The target is a putative RNase H-like HicB family nuclease from Dielma fastidiosa.

Target sequence: MLGKFYYPAVFTIADDGITVTYPDFDFIVTQGMNLQEAFEKAEEALGIGIADYLERGIMPPAASDILKYKTSENTYTALISIDMDEWTKTYSTKSIRKNVTLPAWLNQLAEKENINFSSLLQEALLQKMGLSKRHQ

Starting binder sequence: MIVEYEVRDAAGRWRRVRTEIPDTDERYKVLDVRVWVDGREVPDVRALTRKEPDGSLVVIVIIAPSADPDLRRVILRAFDPDMPGVRDPDSPSR

In silico complex, binder last:
Amino acid sequence: MLGKFYYPAVFTIADDGITVTYPDFDFIVTQGMNLQEAFEKAEEALGIGIADYLERGIMPPAASDILKYKTSENTYTALISIDMDEWTKTYSTKSIRKNVTLPAWLNQLAEKENINFSSLLQEALLQKMGLSKRHQ
Amino acid sequence: MIVEYEVRDAAGRWRRVRTEIPDTDERYKVLDVRVWVDGREVPDVRALTRKEPDGSLVVIVIIAPSADPDLRRVILRAFDPDMPGVRDPDSPSR
């Protein structure tokens, strides 16, 4: 239930490709050979950038107001969205080892039930931080 | 591991870019990379990468706070040789 985030992106179109920058993340850059690829990479870059902030316990900056940006003949501004509830499902490939301690009786019961401790811990953390949706 | 391309900059000049990027097994990883443009190393360059199912590594984002925007663009192009304005060193164009 973290929902969607929206940030303006600036697309600079030239004869050697399309360069994408974010006013709110001005030291990073991505690119595409055409507009479709540039949009796809812009979405991926935004999702990864937001996830990197959240992983470090830092909130991303507030989005700039897209209505205050001028377009020129070879630049375009578009609002890029990302659904962080869906994105967190794809970000799971980054793993860090944690050592935990459990009461012996609880560990024995969980092992008997073949509980995946890593998956359960990850789900509980995401739920506590509001980064996942609950479903039944 | 170490590759070299020529990349056309905004002024139309061909810049010689050498890059060194480590590998990773992680699907998404921020990697410290080494980059030289015309023989001069650019400090503090990182790449956000995606590992493809075929084992190839795609650079999605270049993070280069010490580089100006034109230099960042040149560096980013060097990681995708299929982009227009990237060529093998010393190769004549047709």
């Amino acid at each position: 239930m973290l929902g969607k985030f929206y940030y303006p992106a600036v697309f600079t179109i030239a004869d050697d490709g399309i360069t994408v920058t974010y006013p709110d993340f001005d030291f990073i850059v991505t690119q595409g050979m055409n507009l479709q690829e540039a949009f796809e990479k812009a979405e991926e870059a935004l999702g990864i950038g937001i996830a990197d902030y959240l992983e470090r316990g830092i909130m991303p900056p507030a989005a700039s107001d897209i209505l205050k940006y001028k377009t020129s003949e070879n630049t375009y501004t578009a609002l890029i969205s990302i659904d962080m509830d869906e994105w967190t499902k794809t970000y799971s490939t980054k793993s860090i080892r944690k050592n935990v301690t459990l009461p012996a009786w609880l560990n024995q019961l969980a092992e008997k039930e073949n509980i995946n401790f890593s998956s359960l811990l990850q789900e509980a953390l995401l739920q506590k931080m509001g980064l996942s949706k609950r479903h039944q | 591991m170490i590759v070299e391309y020529e990349v056309r900059d905004a002024a139309g000049r061909w810049r010689r870019v050498r890059t060194e990027i480590p590998d990773t097994d992680e699907r998404y990883k921020v990697l410290d990379v080494r980059v030289w443009v015309d023989g001069r190393e650019v400090p503090d360059v990182r790449a956000l990468t995606r590992k493809e199912p075929d084992g190839s590594l795609v650079v999605i984002v270049i993070i280069a706070p010490s580089a100006d925007p034109d230099l960042r663009r040149v560096i980013l192009r060097a990681f995708d040789p299929d982009m227009p304005g990237v060529r093998d060193p010393d190769s004549p164009s047709r």

All structures and outcomes here are computed, not measured, and real binding may differ.

Trial 1 changes the binder's E to Y at position 26, L to W at 48, V to Q at 59 and R to L at 77. L48 rests against target I48, while R77 forms a salt bridge with target D16 and hydrogen bonds to target T19 and Q31. The expected effect is that binding gets weaker. The variant has no reliable pose, so the cause is uncertain, though leucine cannot make arginine's polar contacts. The starting design remains the current lead.

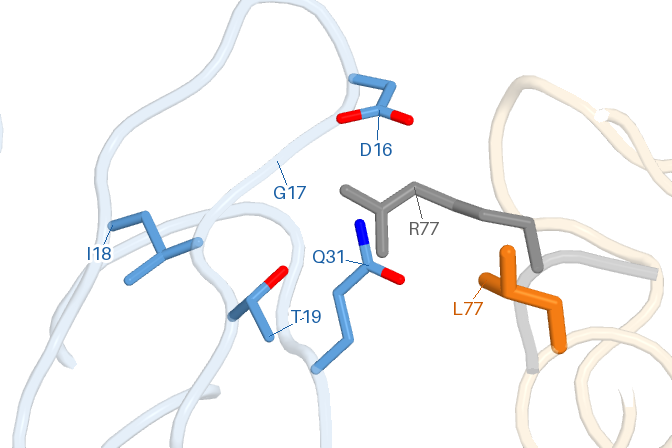
R to L at position 77, with the old side chain gray, the new one orange, and target residues including D16, T19 and Q31 blue. Dashes in these pictures mark polar contacts in a single prediction; some don't hold up in repeat predictions, and the text doesn't count them.

Trial 2 substitutes R to Y at position 50, I to Y at 62, A to L at 64 and R to T at 77. The two arginines pair with target E44 and D16, and binder I62 shares a backbone hydrogen bond with target V29. The prediction here is that binding is down. No dependable structure emerges, but giving up both salt bridges is a plausible cost.

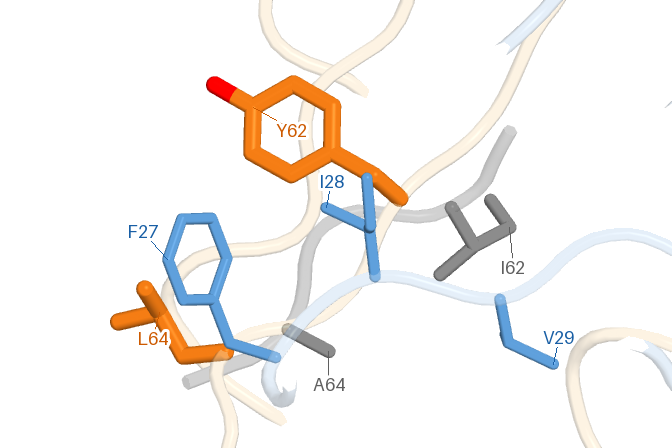
I to Y at position 62 and A to L at 64, overlaid on the earlier pose beside target F27, I28 and V29.

Trial 3 makes E to D at position 26, V to L at 61, I to Y at 63 and R to A at 73. The binder's strand residues V61 and I63 both touch target I28, and its R73 pairs with target D16. Once these substitutions are introduced, the predicted interaction weakens. The new contacts are unresolved; larger side chains may crowd the target strand.

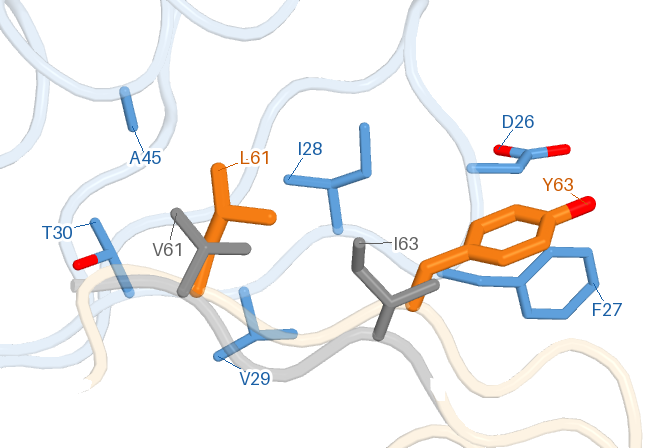
V to L at position 61 and I to Y at 63, near target F27, I28 and A45.

Trial 4 brings Y to T at position 28, L to Y at 48, R to G at 72 and R to K at 77. Binder Y28 and L48 lie against target I48, R72 grazes target F27, and R77 holds target D16. In this binder, the set is an expected setback for binding. Its placement is uncertain, but disturbed packing around target I48 or a helix loosened by glycine could contribute.

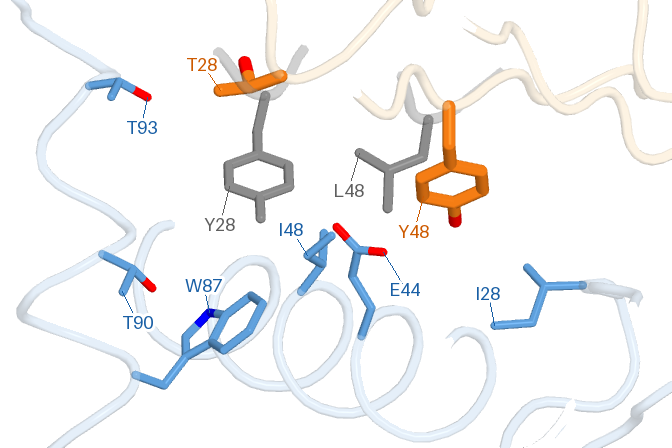
L to Y at position 48 and Y to T at 28, overlaid on the earlier pose near target E44, I48 and W87.

Trial 5 pairs R to E at position 72 with M to E at 83. Binder R72 makes only glancing contact, whereas M83 lies across target Q31, G32 and M33. The prediction suggests poorer binding to the target. There is no trustworthy pose, though the added negative charges may be unwelcome near target D16 and D26.

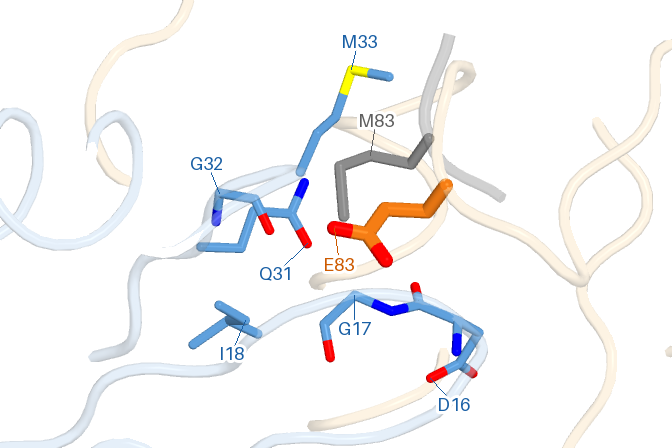
M to E at position 83, overlaid on the earlier pose beside target D16, Q31, G32 and M33.

Trial 6 changes R to P at position 27 and L to I at 76. The binder's loop residue R27 touches target T93, and its helical L76 covers target V29 through Q31. Carrying both, the design is expected to be a weaker binder than the current lead. Its contacts cannot be assigned, but proline restricts a loop, and isoleucine generally suits a helix less well than leucine.

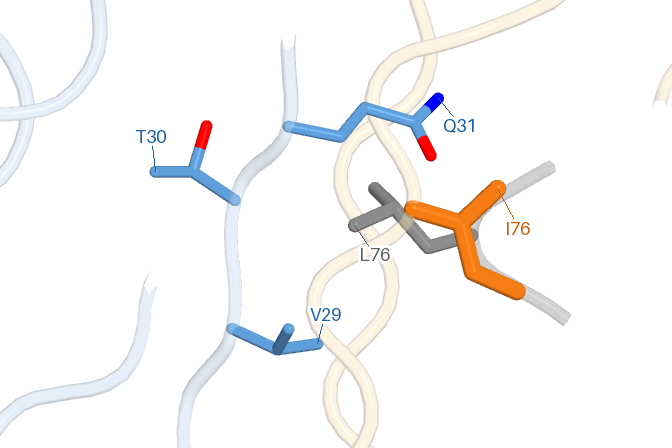
L to I at position 76, overlaid on the earlier pose against target V29, T30 and Q31.

Trial 7 substitutes R to H at position 50 and R to Y at 77, replacing partners of target E44 and D16. The predicted effect is weaker binding. The geometry is unsettled, but neither ring offers arginine's dependable positive charge, which may matter beside these acids.

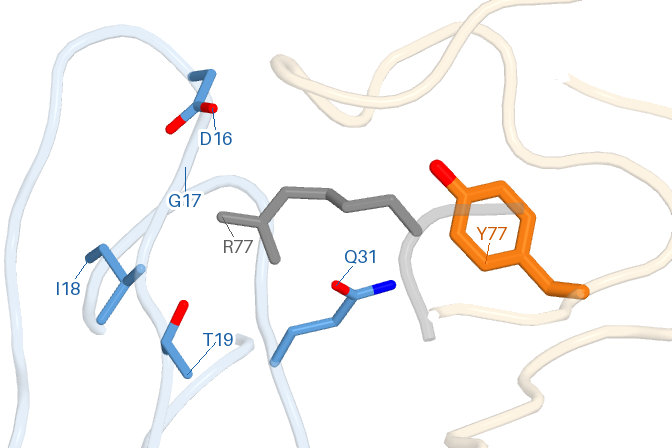
R to Y at position 77, overlaid on the earlier pose near target D16, T19 and Q31.

Trial 8 makes T to I at position 19 and M to A at 83. The binder's T19 has no lasting target contact, while its M83 spans target Q31 through M33. The computed call is that binding is down. No clear pose results. Alanine probably covers less of that patch, although an indirect effect from position 19 remains possible.

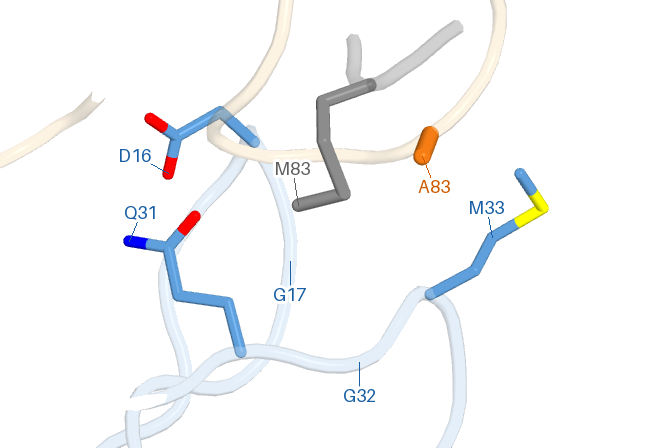
M to A at position 83, beside target Q31, G32 and M33.

Trial 9 combines E to H at position 26, R to M at 27, V to F at 59 and D to G at 82. Of these binder residues, only R27 makes firm contact, with target T93. With the four introduced, the modelled interaction weakens. The binder cannot be placed with confidence, and the old contacts do not explain why.

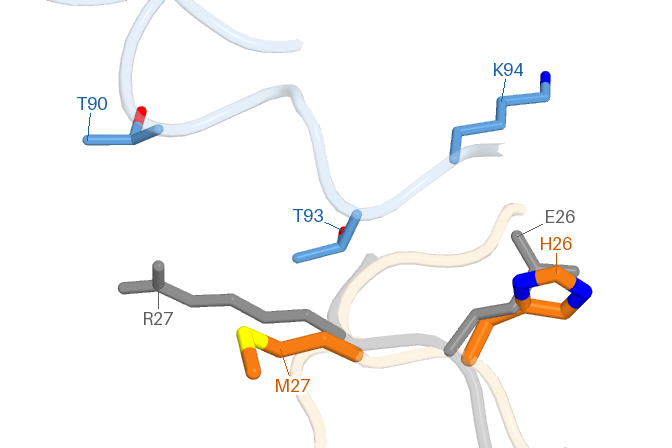
R to M at position 27 and E to H at 26, overlaid on the earlier pose near target T90, T93 and K94.

Trial 10, again on the starting design, makes A to R at position 10, V to G at 61, R to Q at 73 and L to A at 76. Binder A10 has no steady partner, V61 touches target I28 and A45, R73 pairs with target D16, and L76 covers target V29 through Q31. Together, they are a large predicted improvement for binding, and this variant becomes the current lead.

Binder R10 now forms a salt bridge with target D16 as position 73 gives one up. G61 only brushes the target strand, and A76 keeps the backbone hydrogen bond to target Q31. Elsewhere, binder Y28 reaches target W87 and binder V30 reaches target D52. Less bulk at 61 and 76 may let the binder settle more comfortably, though no single substitution can take the credit.

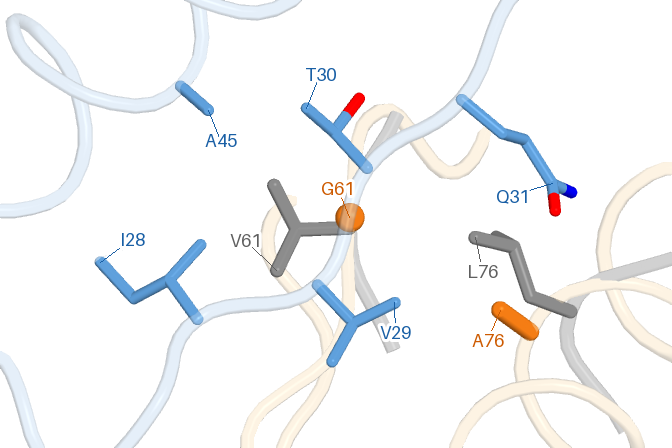
L to A at position 76 and V to G at 61, with target I28 through Q31 and A45.

Trial 11 changes Y to W at position 28, R to A at 46, I to N at 60 and D to Q at 80. Binder Y28 and I60 lean on target E44 and I48, R46 sits near target R56, and D80 pairs with target K41. The modelled result is poorer binding. W28 spreads along the target helix and a like-charge pairing disappears, but the salt bridge to target K41 goes too. That loss, or polar asparagine against target A45 and I48, may outweigh any gain.

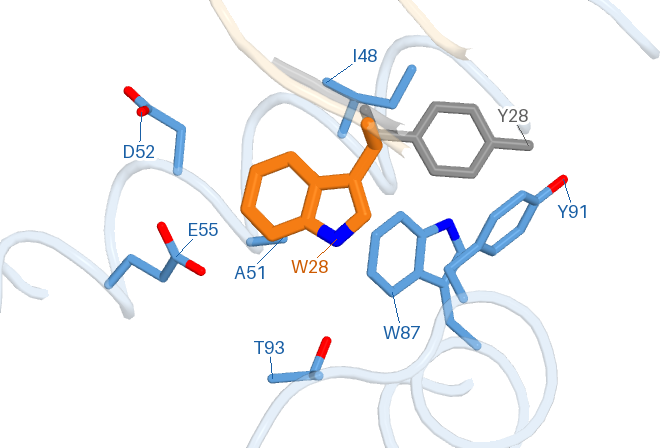
Y to W at position 28, among target I48, D52, E55, W87 and Y91.

Trial 12 brings R to E at position 10, R to K at 27, V to L at 30 and R to L at 77. Binder R10 and R77 both engage target D16, R27 skims target Y91, and V30 touches target D52. This variant is predicted to be a weaker binder than the current lead. K27 and L30 contact the same neighbours as before, so the two lost salt bridges to target D16 are the likelier cause.

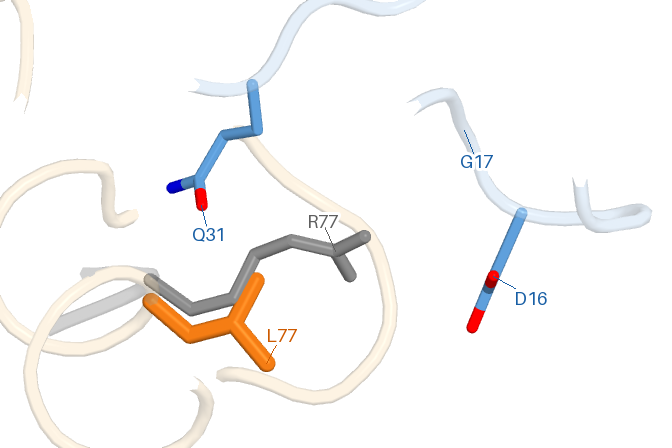
R to L at position 77, near target D16, G17 and Q31.

Trial 13 substitutes R to Q at position 72 and M to F at 83. Binder R72 now rests on target F27 and V29, and M83 on target Q31 through M33. The expected effect is that binding gets neither stronger nor weaker, and the current lead stays. F83 keeps methionine's contacts and adds target G17, while binder R10 loses its salt bridge, so gains and losses may cancel.

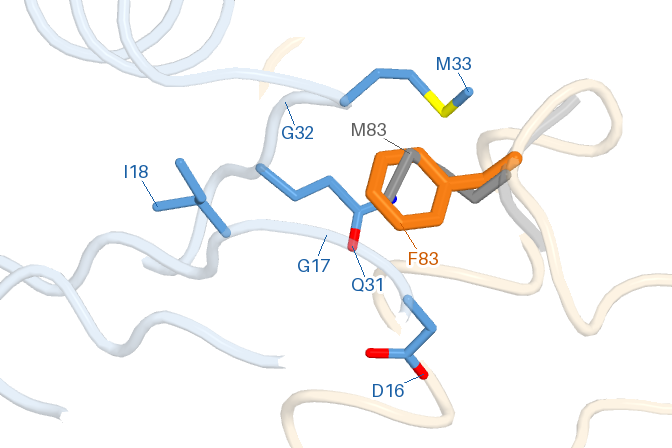
M to F at position 83, beside target G17, Q31, G32 and M33.

Trial 14 makes I to Y at position 60 and Q to R at 73. Binder I60 sits against target E44, A45 and I48, and Q73 hardly reaches target T19. The prediction is that binding is up, and both substitutions join the current lead. Y60 keeps isoleucine's contacts and extends to target K41, while R73 regains its salt bridge with target D16. Wider coverage of the helix and the restored charge pair could each help.

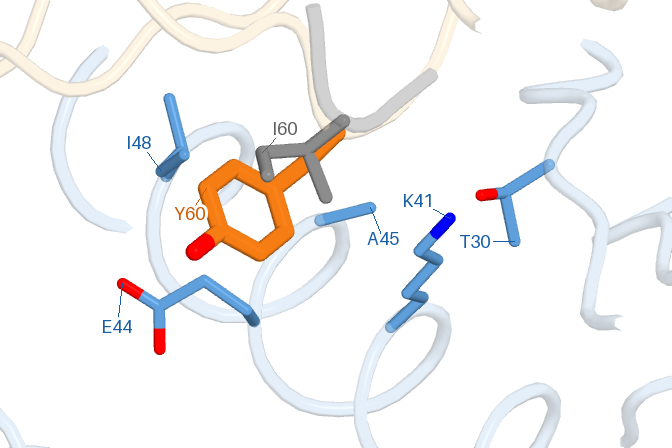
I to Y at position 60, with target T30, K41, E44, A45 and I48.

Trial 15 changes Y to H at position 60 and R to E at 73, replacing the ring on the target helix and a partner of target D16. Once they are introduced, the computed interaction weakens sharply. H60 no longer reaches target K41, and E73 touches target T19 with no salt bridge. A smaller, more polar ring and an acid near target D16 may both be costly.

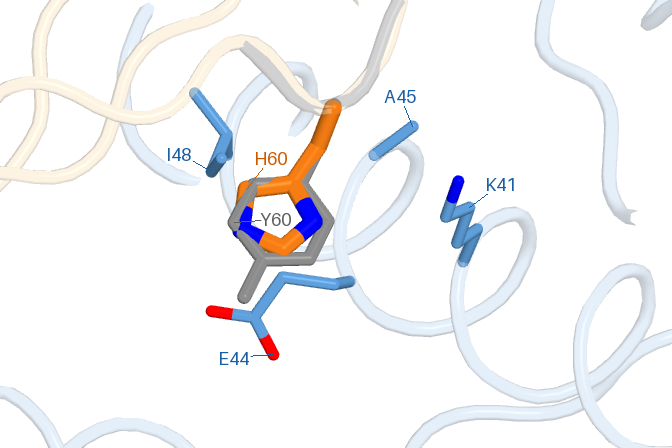
Y to H at position 60, with the old binder overlaid on the new pose beside target K41, E44, A45 and I48.

Trial 16 combines R to K at position 46, R to A at 50, I to L at 63 and R to Q at 72. Binder R46 lies near target R56, R50 pairs with target E44, and I63 and R72 together cover target D26 through V29. The set is a predicted setback for binding. L63 keeps the same neighbours, but A50 cannot form the salt bridge and Q72 loses target F27. Since Q72 also appeared in a neutral variant, the missing salt bridge is the stronger suspect.

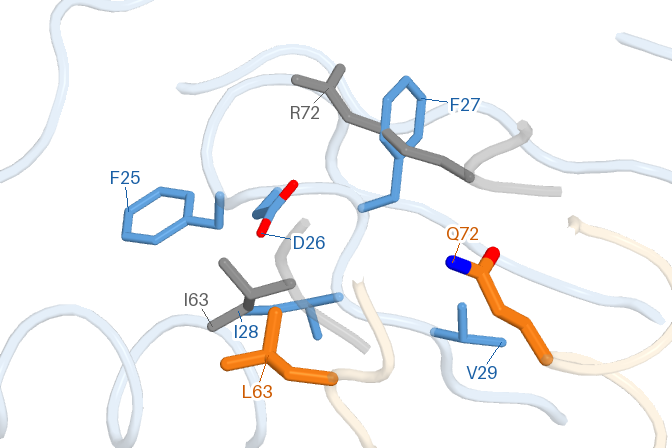
I to L at position 63 and R to Q at 72, along target F25 through V29.

Trial 17 pairs R to E at position 40 with I to T at 62. Binder R40 has no persistent contact, while I62 meets target V29 through both backbone and side chain. The prediction suggests essentially unchanged binding, so neither is carried forward. T62 loses the side-chain contact but keeps the backbone hydrogen bond, which may be the more important link.

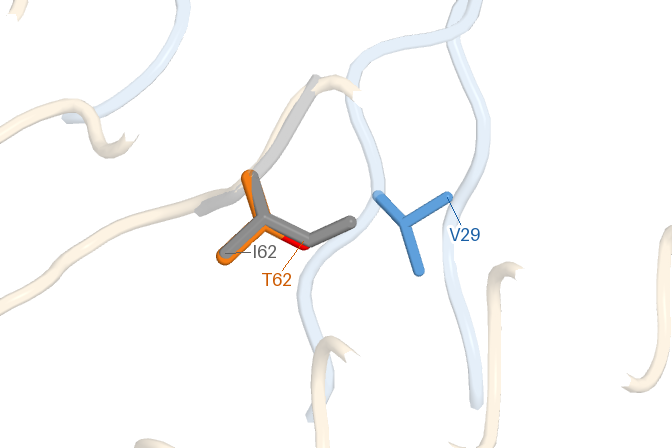
I to T at position 62, beside target V29.

Trial 18 makes R to K at position 46, Y to K at 60, R to Q at 77 and D to M at 80. Binder R46 neighbours target R56, Y60 covers the target helix, and R77 and D80 pair with target D16 and K41 respectively. Carrying these, the design is predicted to bind more weakly than the current lead. K60 gains a salt bridge with target E44, apparently too little to offset reduced packing and the charge pairs lost at 77 and 80.

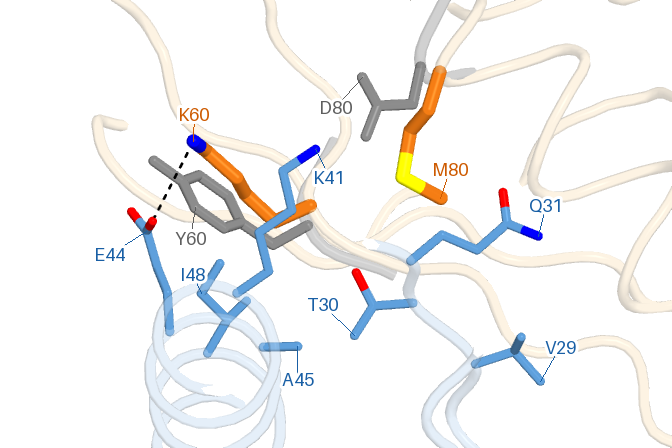
Y to K at position 60 and D to M at 80, near target Q31, K41, E44 and I48.

The best design overall comes from trial 14 and is predicted to bind far better than the start. It carries A to R at position 10, I to Y at 60, V to G at 61 and L to A at 76.

Final binder sequence: MIVEYEVRDRAGRWRRVRTEIPDTDERYKVLDVRVWVDGREVPDVRALTRKEPDGSLVVYGIIAPSADPDLRRVIARAFDPDMPGVRDPDSPSR

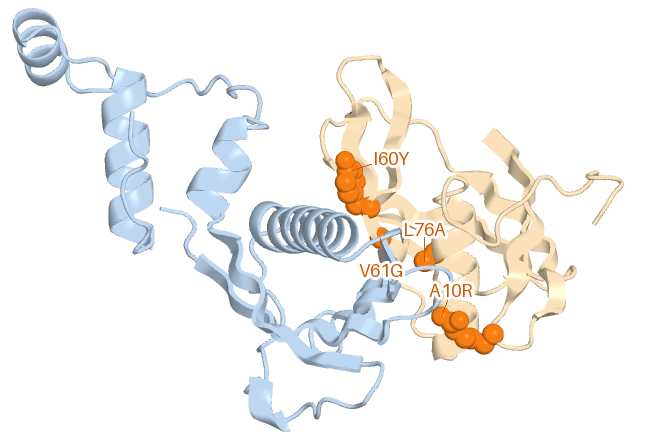
The final complex, with the target pale blue, the binder pale orange, and side chains that differ from the start as orange spheres.

For this target, the predictions favor backbone hydrogen bonds from binder positions 60, 62 and 76 to the target strand at V29 through Q31, with small residues at binder positions 61 and 76. They favor tyrosine at 60 along the target helix, joined by binder Y28 and L48 around target I48, and a sizeable nonpolar side chain at 83, methionine or phenylalanine, over target Q31 through M33.

Around that core they favor complementary charges: arginines at binder positions 10, 73 and 77 for target D16, arginine at 50 for target E44, and aspartate at 80 for target K41. Because substitutions always came in groups, each preference is an inference. On that evidence, avoid replacing binder R50, R77 or D80, putting acids near target D16, adding bulk at 61, or placing a smaller polar or charged side chain at 60.